# Nanobody substitutions against methylated-DNA--protein-cysteine methyltransferase

The target is methylated-DNA--protein-cysteine methyltransferase from Actinomycetes.

Target sequence: MTVTNTAYVDTTIGGLRVHSDGAAVVAIDFDAEPEEPDTTGDPVLEAAVTQLREYFAGERTDFDLPLGPRKGSAFQRAVWKELAAIPFGETATYGEIAARLELGPFGARAVGSANASNPIPVVVPCHRVVGANGTLTGYAGGLHRKQTLLDLERGPGLF

Starting nanobody (VHH), numbered sequentially along the chain: QVQLVESGGGLVQAGGSLRLSCAASGRTDGIIIVGWFRQAPGKERDIVAAIFWSDGSTYYADSVKGRFTISRDNAKNTVYLQMNSLKPEDTAVYYCNALANDDAKDRFYLSWGQGTQVTVSS

Structure prediction before any mutation:
Amino acid sequence: MTVTNTAYVDTTIGGLRVHSDGAAVVAIDFDAEPEEPDTTGDPVLEAAVTQLREYFAGERTDFDLPLGPRKGSAFQRAVWKELAAIPFGETATYGEIAARLELGPFGARAVGSANASNPIPVVVPCHRVVGANGTLTGYAGGLHRKQTLLDLERGPGLF
Amino acid sequence: QVQLVESGGGLVQAGGSLRLSCAASGRTDGIIIVGWFRQAPGKERDIVAAIFWSDGSTYYADSVKGRFTISRDNAKNTVYLQMNSLKPEDTAVYYCNALANDDAKDRFYLSWGQGTQVTVSS
Repeated sequence: MTVTNTAYVDTTIGGLRVHSDGAAVVAIDFDAEPEEPDTTGDPVLEAAVTQLREYFAGERTDFDLPLGPRKGSAFQRAVWKELAAIPFGETATYGEIAARLELGPFGARAVGSANASNPIPVVVPCHRVVGANGTLTGYAGGLHRKQTLLDLERGPGLF
Repeated sequence: QVQLVESGGGLVQAGGSLRLSCAASGRTDGIIIVGWFRQAPGKERDIVAAIFWSDGSTYYADSVKGRFTISRDNAKNTVYLQMNSLKPEDTAVYYCNALANDDAKDRFYLSWGQGTQVTVSS
């Protein structure tokens, strides 16, 4: 399927555009221009918009959405699966993920590359991967968005 | 599996250049990263440079930035290390290494070449 439905979500990290192929969420873009929302006929897109609004409102910690495959190498998909396992409010280092995948001396760099190519940020939590000593390193949406997401997940009153 | 063969090492005077080659054969569609490591006498093996197979992005150790260039020839499944402005401190055995997929999908593995000697005389 090459045609996707999209919806805009206004959030504390700016406008997001969610893409659905009717069966799964396939992408989320940062810096989206506002658009008239129309999720009619696409229950996946409707659920994604609802759950993103709940997440940014501090009312949801986990997403329950079908995610698209899978337009990545087997390696990229293995890393993205590991990202999805990082709990809300927690972080993992690039090296820890590399160790779980038994990647050897290239491991943290390989994880960083795959993390940066995550097509569904926020829902697949690439913002939860940090450098040694907790330092923030590259994020497709910019480091300020990464910090905002981490602060939201650790802030008072979130659960 | 991926097999790696290095070539291009030798003796060169300081300030000179060499180009190392790492020819990959076998299941090259599973390659994720190829890189060069070096081991000087009495030292541990250190990363020199790496190239990601999917997008061609590169990494360099600080000690070689601006002097060495890693590149890939898509047609030949070969990775090159162009070494310019060589110093006696670059003297080492240079190893090619690949991180690759196993066809089983649940495993990744490392493949190492046998190494090629680079000697830089003053």

Every structure described here, and every gain, loss or lack of change in binding, is a computed estimate rather than a measurement.

## Round 1: I33W/N101F

The pair I33W/N101F is predicted to weaken binding relative to the starting design. It places large aromatic side chains in two binding loops, CDR1 and CDR3. Neither the start nor the variant docks reliably, so contacts cannot explain the decline. Both substitutions are dropped.

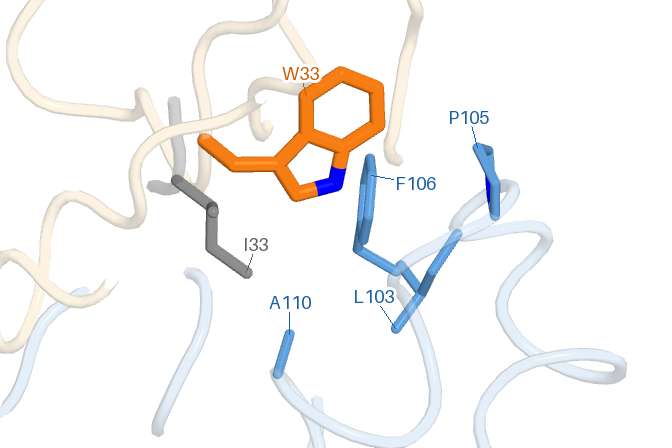
I33W with target L103, P105, F106 and A110; close-ups show the old side chain in gray, the new one in orange and target residues in blue. In every panel, a dashed line is a polar contact in that particular model; some don't hold up in repeat predictions, and the text doesn't count them.

## Round 2: L99F/F108R

With L99F/F108R, predicted affinity is lower. Within CDR3, a leucine becomes a bulkier ring and a phenylalanine becomes a flexible cation. The binder's placement is uncertain before and after, and the two effects cannot be separated. The starting design stays.

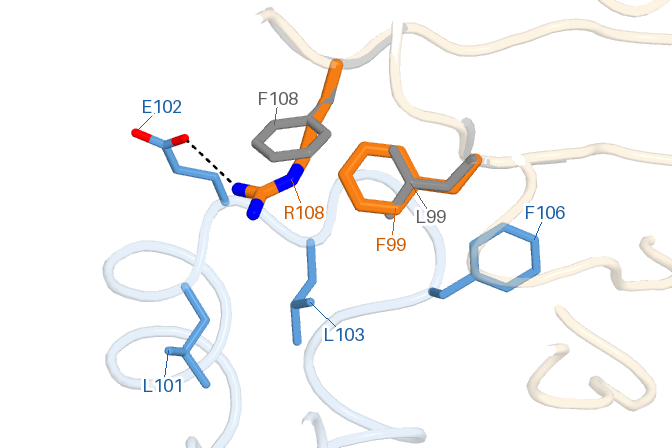
L99F/F108R with target L101, E102, L103 and F106, the old binder superimposed on the new pose.

## Round 3: I32P

I32P, in CDR1, is computed to be unfavorable and is discarded. Proline removes a backbone hydrogen-bond donor and restricts the shapes a loop can adopt. That may be costly here, although there is no dependable complex against which to check the idea.

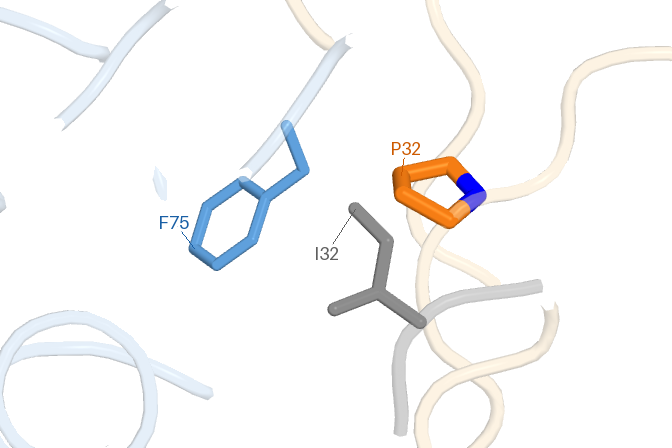
I32P beside target F75.

## Round 4: F52Y/L99K

The modelled interaction gets weaker with F52Y/L99K. One substitution adds a hydroxyl to a CDR2 ring, and the other puts a positive charge at a nonpolar CDR3 position. With the binding geometry still unresolved, the cause remains open, and the start is still the best design so far.

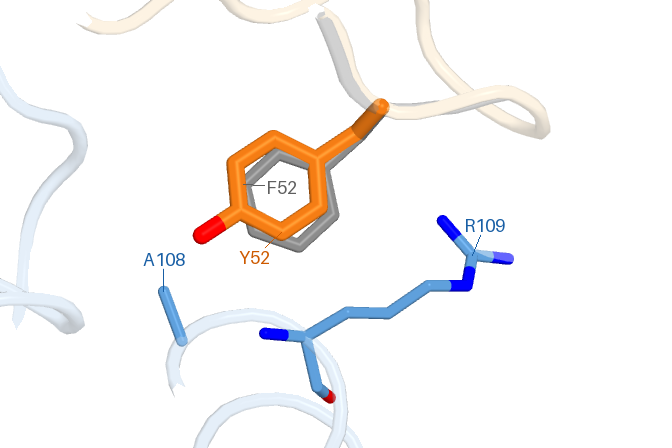
F52Y with target A108 and R109, the old binder superimposed on the new pose.

## Round 5: N101D/L110H

N101D/L110H is predicted to strengthen binding, and the nanobody now takes a defined position on the target. In CDR3, D101 rests against target S73 and forms hydrogen bonds to that serine and to the backbone of target F75. Farther along the loop, H110 lies against target L103 and hydrogen-bonds to its backbone.

Target S73 leads into a helix containing A74 and F75. The first turn of a helix exposes backbone NH groups, which plausibly suit a carboxylate better than a neutral amide. This round alone cannot divide the credit, however, and both substitutions are carried forward.

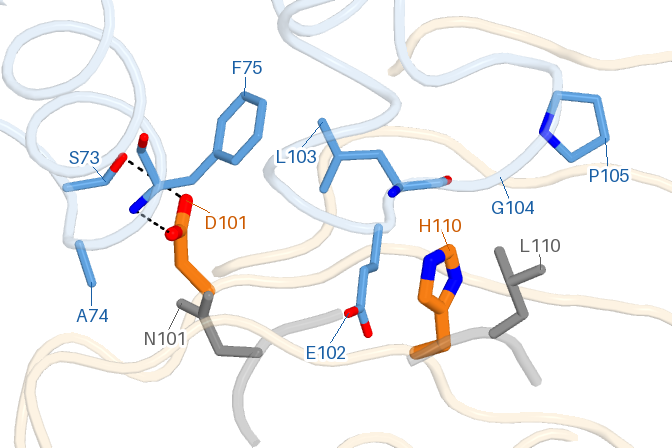
N101D/L110H with target S73, A74, F75 and E102 through P105.

## Round 6: R107P

R107P is predicted to diminish binding sharply, so the arginine is kept. This CDR3 residue only grazes target A74, yet the proline variant has no well-defined placement. So slight a contact hardly explains the loss. Proline may instead distort the loop that positions the binder's neighboring F108.

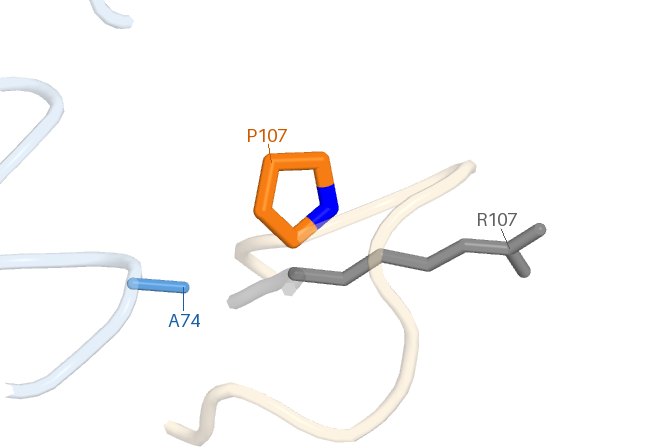
R107P beside target A74.

## Round 7: F108T

Predicted affinity is far lower with F108T. The CDR3 phenylalanine nestles among target F75, A78 and L103, a nonpolar patch formed by a helix and a loop. With threonine, the complex is no longer reliably modelled. A short, partly polar side chain probably cannot cover this patch, and F108 stays.

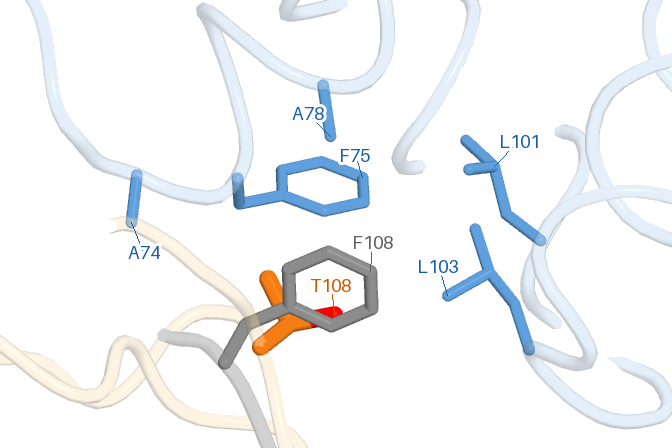
F108T overlaid on the earlier design's pose, with target A74, F75, A78, L101 and L103.

## Round 8: D55Q

The CDR2 substitution D55Q is predicted to weaken binding and is set aside. It exchanges a negative charge for a longer, neutral amide, and the docking becomes uncertain. Because D55 has no persistent partner on the target, direct contacts do not account for the result.

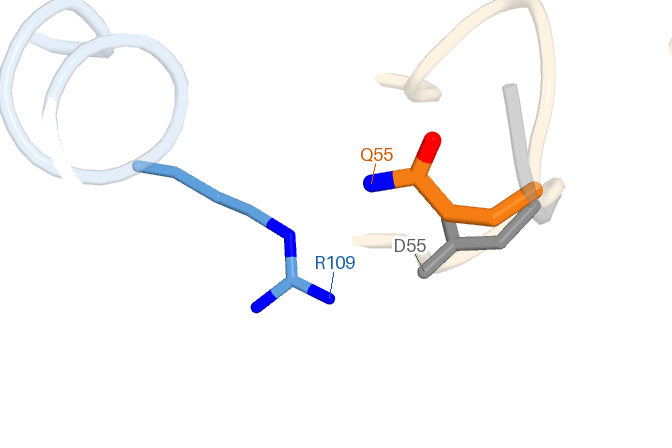
D55Q overlaid on the earlier design's pose, with target R109.

## Round 9: F52L

With F52L, the modelled interaction gets stronger. The CDR2 phenylalanine lies against target S113, whereas leucine only brushes target A110. Binder I33 also loses its packing against that alanine.

Thinner contacts do not explain a gain. One possibility is that a smaller nonpolar side chain lets the binder settle more comfortably along this target helix. F52L joins N101D/L110H in the best design so far.

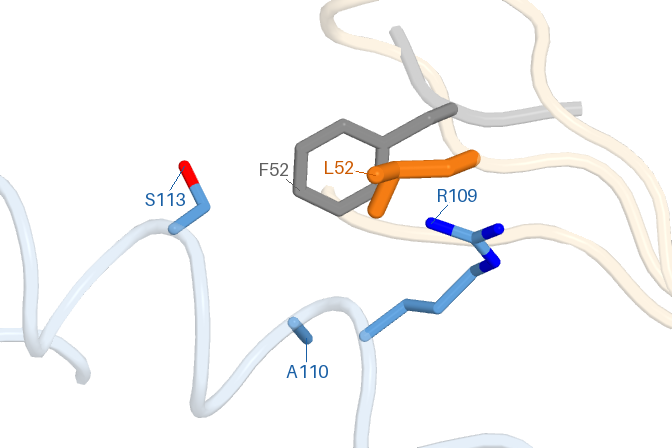
F52L with target R109, A110 and S113.

## Round 10: I33E

I33E is computed to be unfavorable. Both side chains at this CDR1 position touch target F106, but the surrounding contacts shift. Binder L52 reaches target F106, while binder D55 gains a salt bridge and S57 a hydrogen bond to target R109. Meanwhile, the binder's framework residues F37 and I47 lose target F106, and its L99 loses target F75.

The new interactions apparently fail to repay the lost nonpolar packing and the cost of holding a carboxylate against a phenyl ring. I33 is retained.

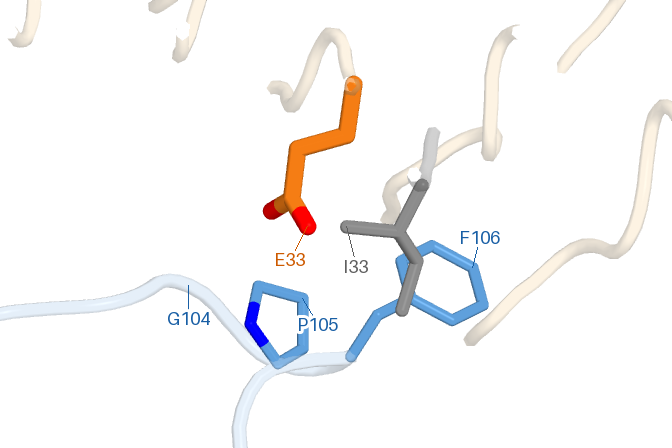
I33E with target G104, P105 and F106.

## Round 11: F108M

F108M makes the modelled interaction much weaker. In the best design so far, this CDR3 ring contacts target F75, A78, L101 and L103. Methionine keeps F75 and L103 but misses A78 and L101, and binder L99 separates from target F75.

Taken with the threonine result, this suggests that the patch needs the breadth and rigidity of a ring as well as nonpolar character. The phenylalanine remains.

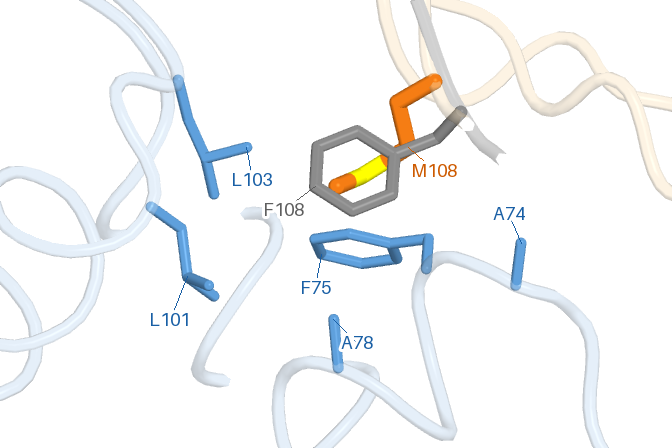
F108M among target A74, F75, A78, L101 and L103.

## Round 12: H110N

H110N leaves predicted affinity essentially unchanged. The CDR3 histidine, which at this stage leans on target F106, gives way to an asparagine that only skims target L103 and F106. Binder L99 also loses contact with target L103. The tolerance suggests that histidine contributes little net benefit here, but with no gain from the exchange, H110 stays.

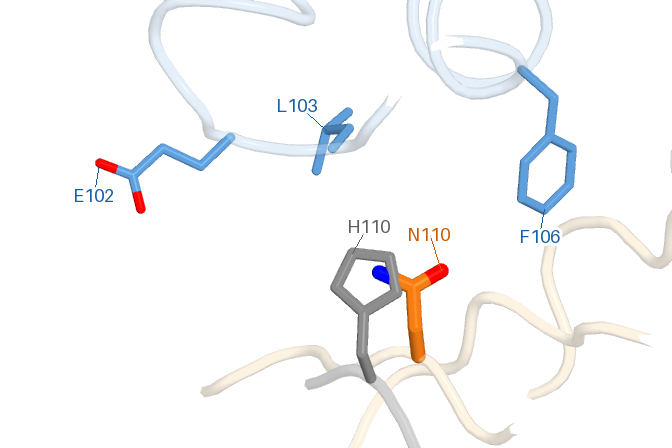
H110N with target E102, L103 and F106.

## Round 13: I33K/L52Q

Together, I33K/L52Q are predicted to weaken binding greatly. Beforehand, I33 in CDR1 sits against target F106, and L52 in CDR2 lightly touches target A110. Afterward, no trustworthy arrangement emerges.

Lysine may suit the target's phenyl ring poorly, as glutamate seems to, and its charge could be repelled by target R109. The polar glutamine may also contribute. Neither substitution is kept.

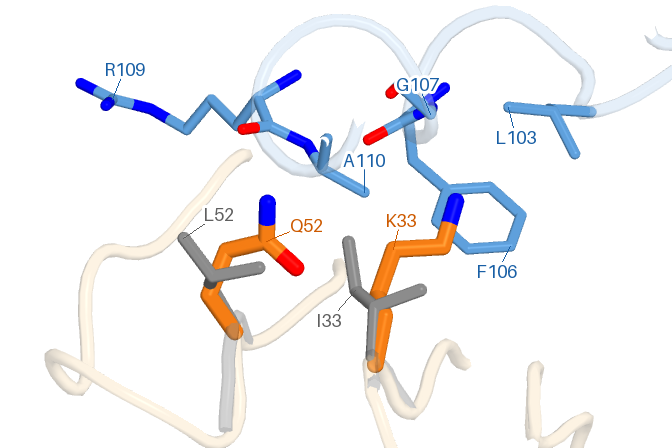
I33K/L52Q overlaid on the earlier design's pose, with target L103, F106, G107, R109 and A110.

## Round 14: H110L

H110L, which restores the starting CDR3 residue, is predicted to boost binding. Histidine contacts target F106, whereas leucine settles against target L103, and binder L99 gains contact with target F106. The two binder leucines probably offer a more continuous nonpolar face to this part of the target.

The substitution is carried forward. It also points to N101D as the likely source of the gain in round 5, although F52L has since changed the context.

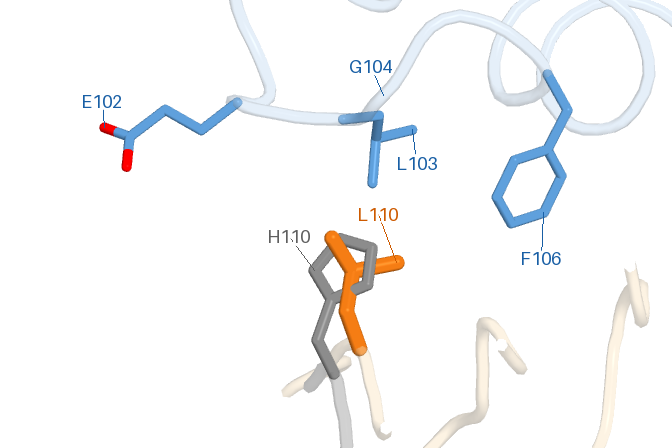
H110L with target E102, L103, G104 and F106.

## Round 15: I33L

The computed effect of I33L is about neutral. In the current design, either isomer at this CDR1 position meets target F106 and A110, although with leucine, binder L99 loses target F106. Set beside the glutamate result, this suggests that nonpolar character matters more here than exact branching. The design keeps I33.

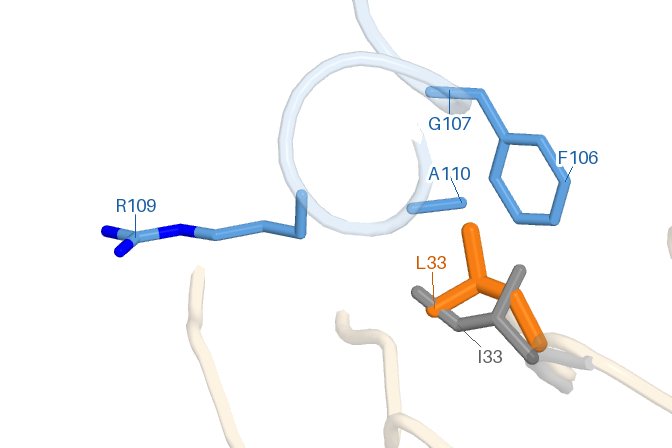
I33L with target F106, G107, R109 and A110.

## Round 16: I32A/L99E

I32A/L99E is computed to be strongly unfavorable and is rejected. In CDR1, I32 covers target F75, while L99 in CDR3 spans target F75, L103 and F106. The variant cannot be placed with confidence.

Alanine removes nonpolar bulk, and glutamate would bring a charge into the middle of a hydrophobic cluster, where shedding its water is expensive. Either or both could cause the decline.

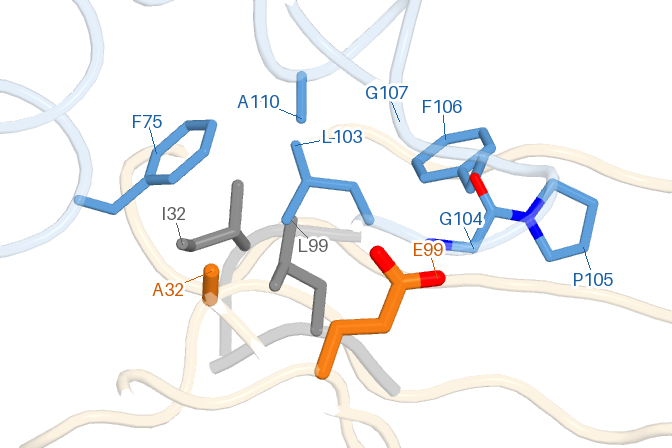
I32A/L99E with target F75, L103 through G107, and A110.

## Round 17: L52G/L110S

With L52G/L110S, predicted affinity is much lower. In the best design so far, L52 in CDR2 now rests on target S113, and L110 in CDR3 on target L103. The variant lacks a settled binding geometry.

Glycine removes a side chain and loosens the backbone, while serine offers little to a leucine partner. Their individual costs are unknown, and both binder leucines are kept.

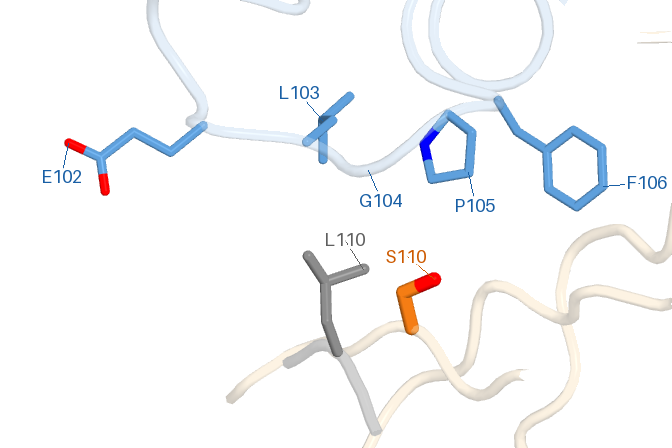
L110S with target E102, L103, G104, P105 and F106.

## Round 18: A50V

A50V has no appreciable effect on predicted binding. The CDR2 alanine scarcely reaches target F106, and the larger valine makes fuller contact with it. Several binder residues already surround that ring, so further coverage may add little. A50 is retained.

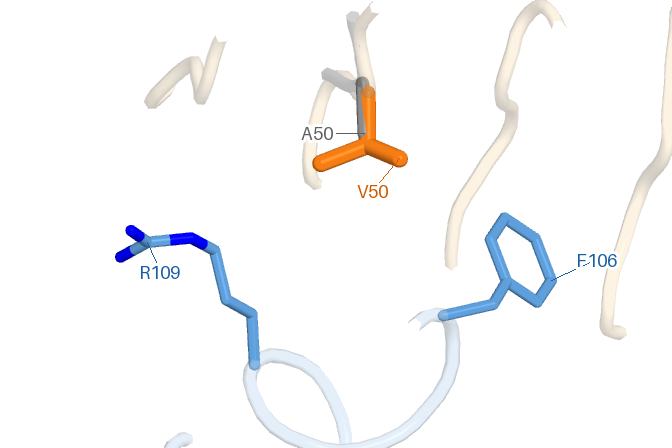
A50V with target F106 and R109.

## The resulting design: F52L/N101D

The best design overall comes from round 14 and differs from the start only by F52L/N101D. Its predicted binding is far stronger than that of the starting nanobody, with moderate confidence in the modelled interface.

Final sequence: QVQLVESGGGLVQAGGSLRLSCAASGRTDGIIIVGWFRQAPGKERDIVAAILWSDGSTYYADSVKGRFTISRDNAKNTVYLQMNSLKPEDTAVYYCNALADDDAKDRFYLSWGQGTQVTVSS

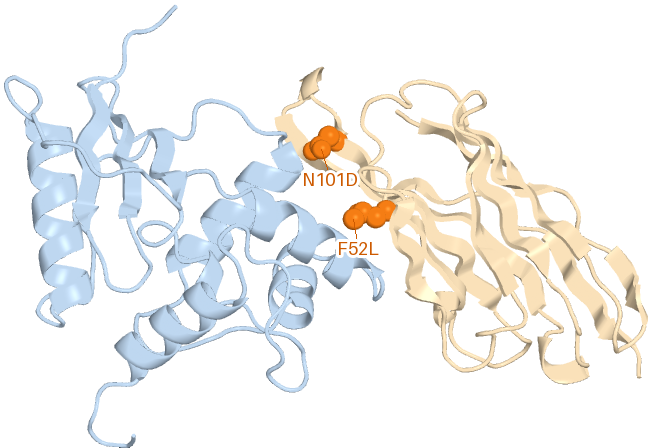
The whole complex, with the target in pale blue, the binder in pale orange and the F52L/N101D side chains as orange spheres.

## What this target wants from a binder

The predictions favor a nonpolar surface fitted around target F75, L103 and F106. Binder position 108 appears to need a broad ring, since phenylalanine covers target F75, A78, L101 and L103, and neither threonine nor methionine comes close to replacing it. Binder L99 spans the center of the site, flanked by I32 on target F75 and L110 on target L103. At binder position 110, leucine is favored over histidine. Position 33 accepts isoleucine or leucine against target F106 and A110, while binder F37, I47 and N97 complete the packing around that ring.

At the rim, the models favor aspartate at binder position 101, hydrogen-bonded to target S73 and the backbone of A74 and F75. Nearby, binder D106 forms a salt bridge with target R77. In CDR2, leucine is preferred to phenylalanine at position 52 beside target S113, and Y59 lies against target R109.

The predictions argue against proline at binder positions 32 and 107, glutamate at 33 and glutamine at 55. They also disfavor charge at 99 and small or polar replacements for L52 and L110, although that evidence comes from paired substitutions. Extra contacts do not by themselves raise predicted affinity, and new polar bonds appear to be a poor trade when they cost packing around target F75 and F106.